Researcher: The binder covers a patch of CutA1 divalent ion tolerance protein made of two helices, the loops that follow them and the C-terminal tail. It is an antibody Fv, numbered sequentially along each chain.

Target: MNDECDGKGGAVVILSTAPASEAGDLARYLVERHLAACVNVIPVQSFYRWEGTVHHEPEELLIIKTTADLTEQITVAICSHHSYQVPEVIALPIIGGSVPYLDWVREMTGEPPV

Starting design: VH: QVQLQESGPGLVKPSETLSLTCTVSGFIVSKQEWHWVRQAPGKGLEWLGVIDIAGRTAYNTPFTSRLTISVDTSKNQFSLKLSSVTAADTAVYYCARLGHFVLDHWGQGTLVTVSS VL: EIVLTQSPDFQSVTPKEKVTITCRASQSIEHYLHWYQQKPDQSPKLLIKHATELVSGIPSRFSGSGSGTDFTLTINSLEAEDAATYYCQQGLTFPLTFGQGTKLEIK

Modeller: The structures and binding outcomes here all come from computation, not measurement. Each round is compared with the parent sequence, the best design so far.

Researcher: What does VL F94→K do in CDR-L3?

Modeller: It is predicted to impair binding. The phenylalanine rests against target R33, P113 and V114, while the lysine variant cannot be placed reliably. A positive charge probably suits neither the arginine nor the nonpolar tail residues.

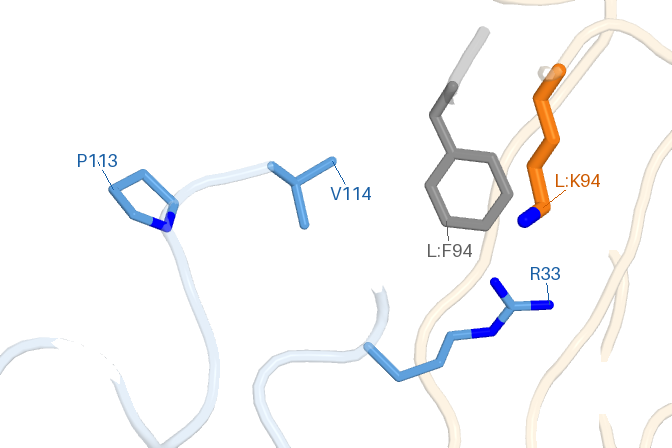
VL F94→K, with the old side chain gray, the new one orange, and target R33, P113 and V114 blue. Each close-up shows one of several predicted models, with close polar atoms joined by dashes; the description keeps to bonds found in a majority of the models.

Researcher: And VL Y32→K, in CDR-L1?

Modeller: Predicted binding is greatly reduced. The tyrosine lies against target D25 and R28 and hydrogen-bonds to both. There is no dependable structure for the variant, but lysine plausibly fails to replace the ring's broad surface and may repel R28.

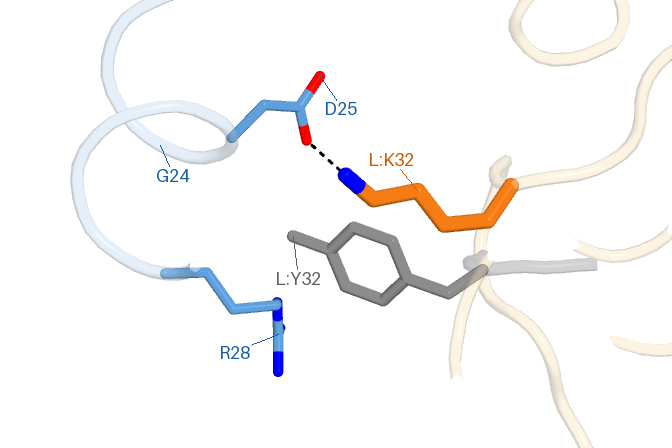
VL Y32→K beside target G24, D25 and R28.

Researcher: What about VH A58→I / VL F94→Y?

Modeller: The pair is strongly disfavored by the calculation. VH A58, in CDR-H2, and VL F94 both touch target P113, so enlarging them may crowd the tail. The variant's pose is uncertain, and neither mutation can be blamed alone.

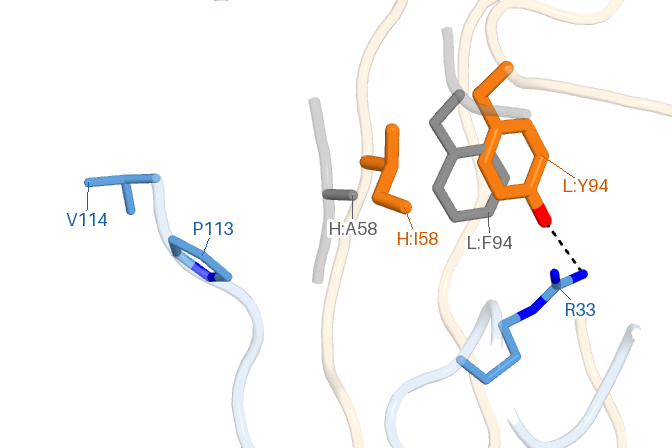
VH A58→I / VL F94→Y near target R33, P113 and V114.

Researcher: How does VL H31→N fare?

Modeller: It is predicted to bind worse, so the starting design remains the parent sequence. This CDR-L1 histidine hydrogen-bonds to target D25. The shorter asparagine may not reach, though no reliable pose confirms that.

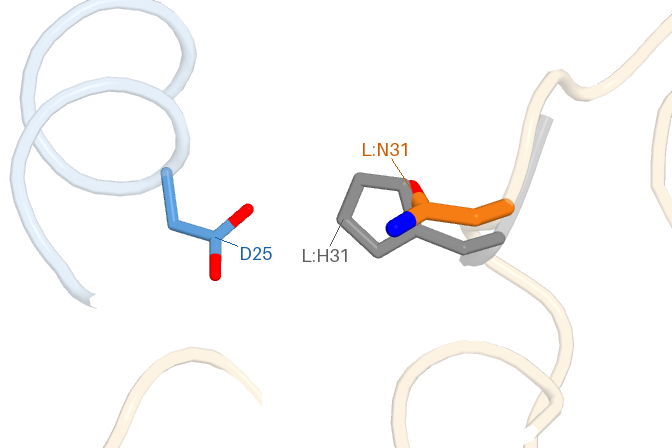
VL H31→N next to target D25.

Researcher: What happens with VH F101→L, in CDR-H3?

Modeller: Predicted binding is improved, and the mutation is carried forward. Leucine gives up target L26 but keeps the packing against D25, Y29 and H81, and the hydrogen bond from its backbone to H81. VH H100 gains a backbone-to-backbone hydrogen bond with target S80, and VL H31 settles against D25, while VH I53 and A54 lose packing against target V76 and Q73, respectively. A smaller hydrophobic side chain may let the loop seat more closely.

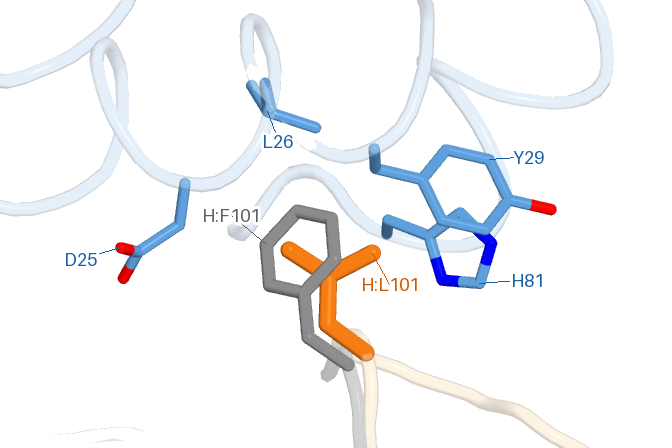
VH F101→L among target D25, L26, Y29 and H81.

Researcher: And VH R56→Q / VL E30→Y?

Modeller: This round is predicted to be neutral, and neither mutation is kept. VH R56, in CDR-H2, hydrogen-bonds to the backbone of target R33, H34 and T109 and lies against P112 and P113. VL E30 forms a salt bridge with target R28. Neither replacement holds a lasting contact, so the contacts do not explain the tolerance.

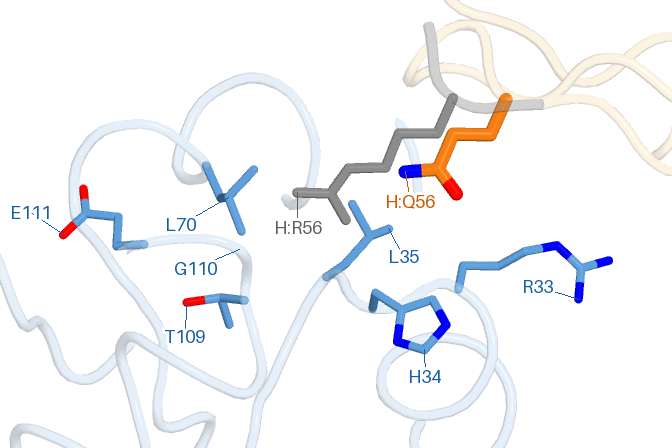
VH R56→Q with target R33, H34, T109 and their neighbors.

Researcher: What does VL P95→L do?

Modeller: Predicted binding is essentially unchanged, and the parent sequence stays. Neither residue at this CDR-L3 position consistently touches the target. VL F94 gains contact with target P112 and a backbone hydrogen bond to target E32, and VH I53 regains target V76, without evident benefit.

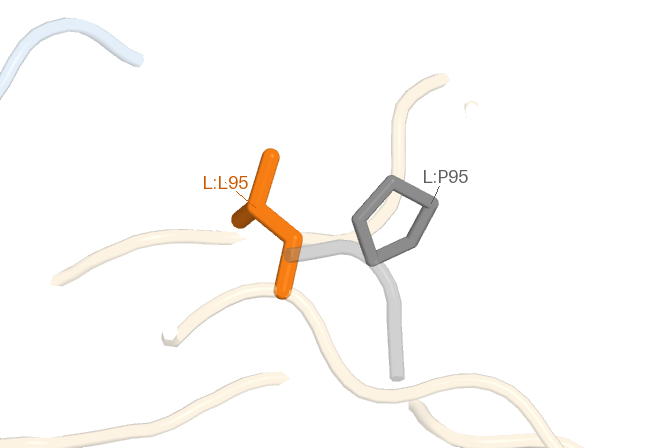
VL P95→L, with no target residue near enough to draw.

Researcher: How about VH R97→N / VL E30→S?

Modeller: That is predicted to be highly deleterious. VH R97 only grazes target S80, VL E30 pairs with target R28, and the variant has no trustworthy pose. Since losing that salt bridge is tolerated in an earlier round, I suspect VH R97 helps shape CDR-H3, but this pair does not isolate it.

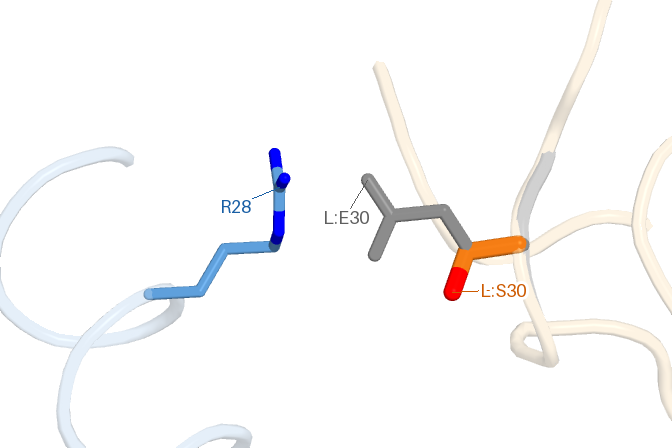
VL E30→S near target R28, with the variant laid onto the parent's pose.

Researcher: And VH I53→V / VL E30→D?

Modeller: The variant is predicted to bind about as well as the parent sequence, which is retained. In CDR-H2, valine keeps target L35 and Q73 and trades A77 for V76, so either branched side chain seems to fit. The shorter aspartate scarcely reaches target R28, again suggesting that the salt bridge is dispensable.

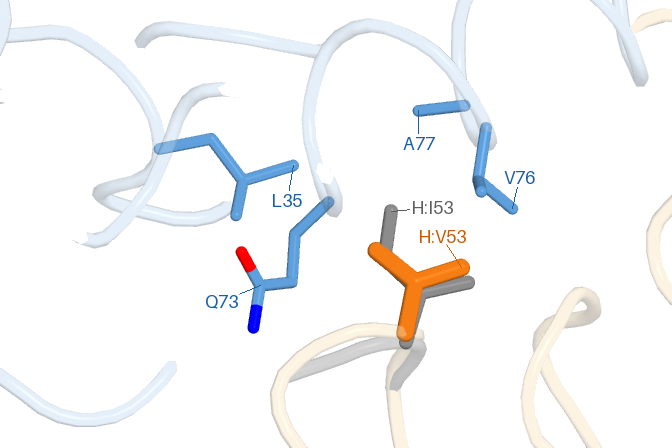
VH I53→V against target L35, Q73, V76 and A77.

Researcher: What comes of VH R56→Q / VL Y32→F?

Modeller: The combination is predicted to be neutral and is not adopted. Glutamine loses the arginine's hydrogen bonds and merely brushes target P112. Phenylalanine loses the hydrogen bond to target D25 but still covers D25 and R28, suggesting that the ring matters more than the hydroxyl.

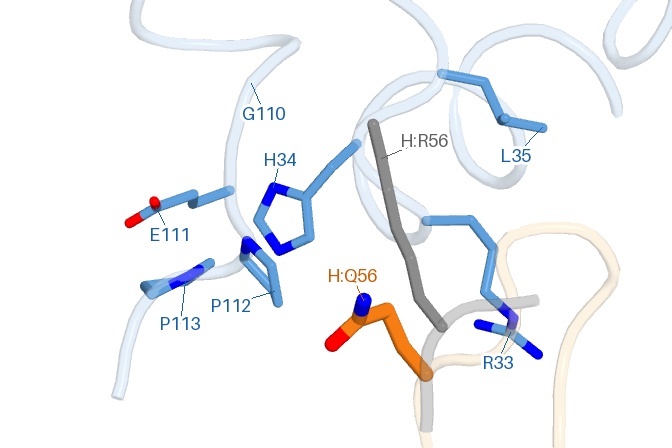
VH R56→Q with target R33, H34, P112, P113 and nearby residues.

Researcher: What about VH A54→L / VL P95→L?

Modeller: They are predicted to improve binding, and both enter the parent sequence. In CDR-H2, alanine hardly reaches target L35 and Q73, whereas leucine packs against both and L70. VL L95 makes no persistent contact here, and VH R56 loses its hydrogen bonds to the backbone of target H34 and T109. Because VL P95→L alone is neutral, filling this largely nonpolar patch is the likelier cause, though the two could cooperate.

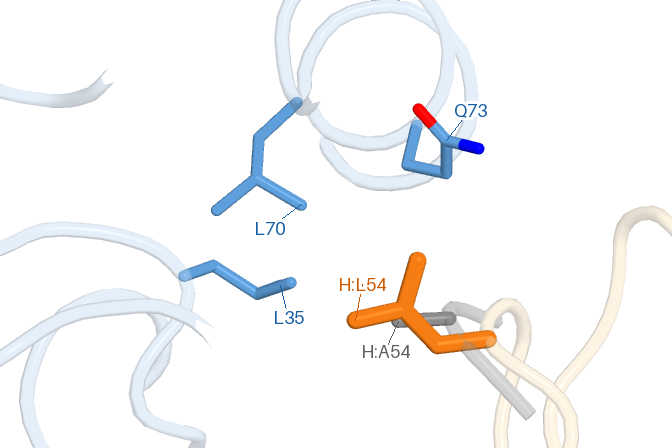
VH A54→L beside target L35, L70 and Q73.

Researcher: And VH L98→N / VL Y32→H?

Modeller: This variant is predicted to bind far worse. VH L98, in CDR-H3, sits against target Y29 and H81, while VL Y32 covers target D25 and R28 and hydrogen-bonds to D25. More polar replacements may weaken the packing at both sites, but the new pose is unresolved and their effects cannot be separated.

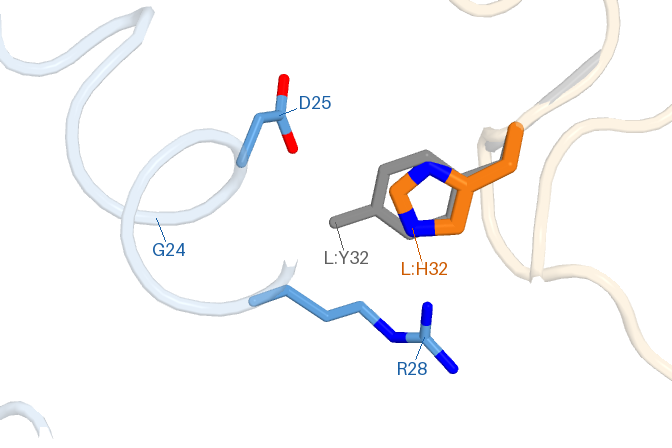
VL Y32→H near target G24, D25 and R28, with the variant laid onto the parent's pose.

Researcher: How does VH Q32→E / VL F94→M fare?

Modeller: It is favored by the calculation, and both mutations are kept. In CDR-H1, a glancing contact with target S80 becomes a hydrogen bond. Methionine retains target R33 and P113 while giving up target E32 and V114. The gain could come from the carboxylate as a hydrogen-bond acceptor, from a more flexible nonpolar side chain by the tail, or from both.

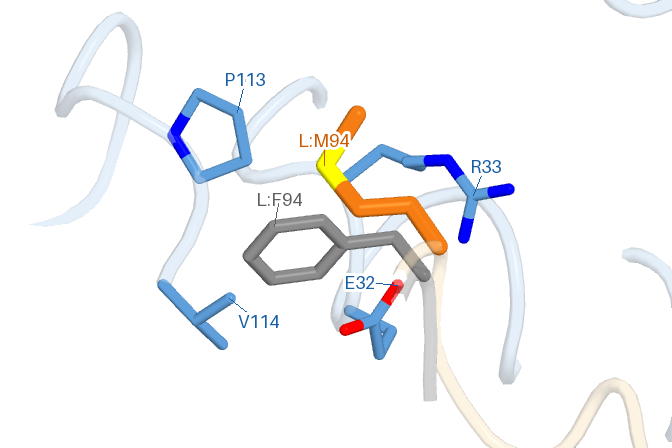
VL F94→M with target E32, R33, P113 and V114.

Researcher: What about VH E32→Y / VL M94→W at those same positions?

Modeller: Predicted binding is reduced. Tyrosine rests against target S80 without the hydrogen bond, and tryptophan touches target R33 and P113 just as methionine does. The lost bond or the added bulk could be responsible.

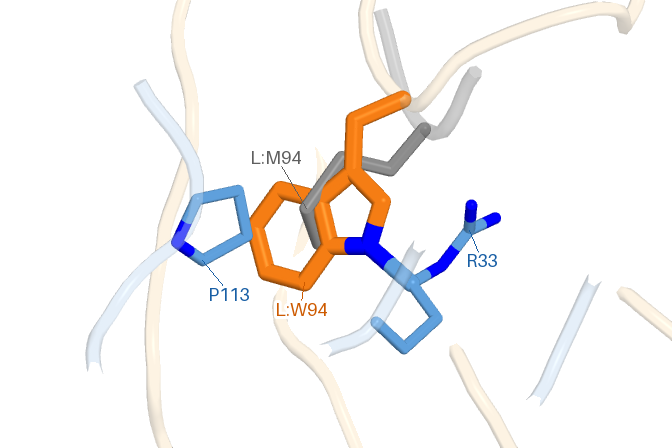
VL M94→W next to target R33 and P113.

Researcher: And VL L92→K / VL M94→K?

Modeller: The pair is predicted to be deleterious. VL K92 keeps the backbone hydrogen bond and packing with target R28 but brings a positive charge close to it. VL K94 keeps target R33 and loses P113. VH R56 also loses P113, and its hydrogen bond shifts from the backbone of target E111 to G110. Repulsion by the target's arginines would fit both this and the earlier VL F94→K result.

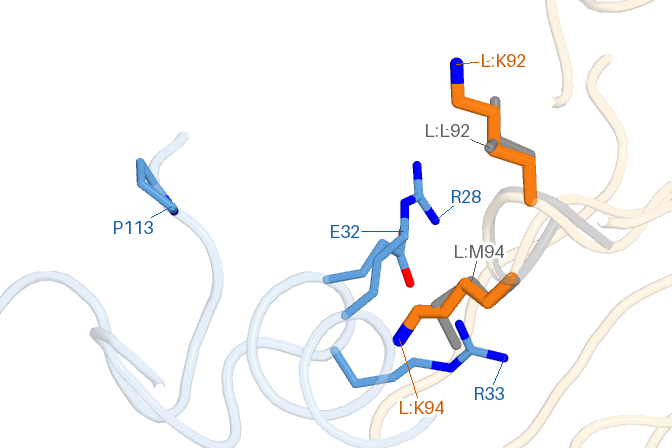
VL L92→K / VL M94→K among target R28, E32, R33 and P113.

Researcher: Which design is best overall?

Modeller: The one carrying VH Q32→E / VH A54→L / VH F101→L / VL F94→M / VL P95→L. It is predicted to bind far better than the start, with moderate confidence in its modelled interface.

Final design: VH: QVQLQESGPGLVKPSETLSLTCTVSGFIVSKEEWHWVRQAPGKGLEWLGVIDILGRTAYNTPFTSRLTISVDTSKNQFSLKLSSVTAADTAVYYCARLGHLVLDHWGQGTLVTVSS VL: EIVLTQSPDFQSVTPKEKVTITCRASQSIEHYLHWYQQKPDQSPKLLIKHATELVSGIPSRFSGSGSGTDFTLTINSLEAEDAATYYCQQGLTMLLTFGQGTKLEIK

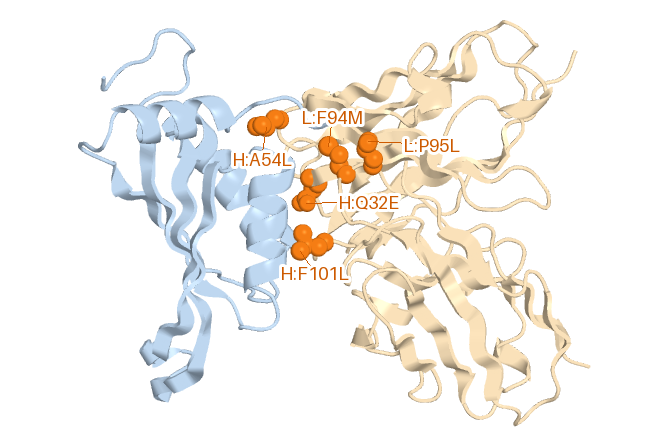
The final complex, with the target pale blue, the binder pale orange and side chains that differ from the start as orange spheres.

Researcher: So what does this target want from a binder?

Modeller: The predictions favor aliphatic side chains against the helices and adjoining loops: VH L98 at target H81, VH L101 at Y29 and H81, and VH I53 and L54 across L35, L70, Q73 and A77. They favor tyrosine or phenylalanine at VL 32 over target D25 and R28, and nonpolar residues by the tail, where VL M94 meets P113 and VL L95 now touches V114.

The preferred design adds polar contacts from VL H31 to target D25, VH E32 and R97 to target S80, and the unvaried VH E33 to target Y29 and R33. VH R56 and VL E30 appear replaceable. The calculations disfavor lysine near target R28 and R33, and asparagine at VL 31. On the evidence of paired mutations only, they also disfavor extra bulk around target P113 and asparagine at VH 97 or 98.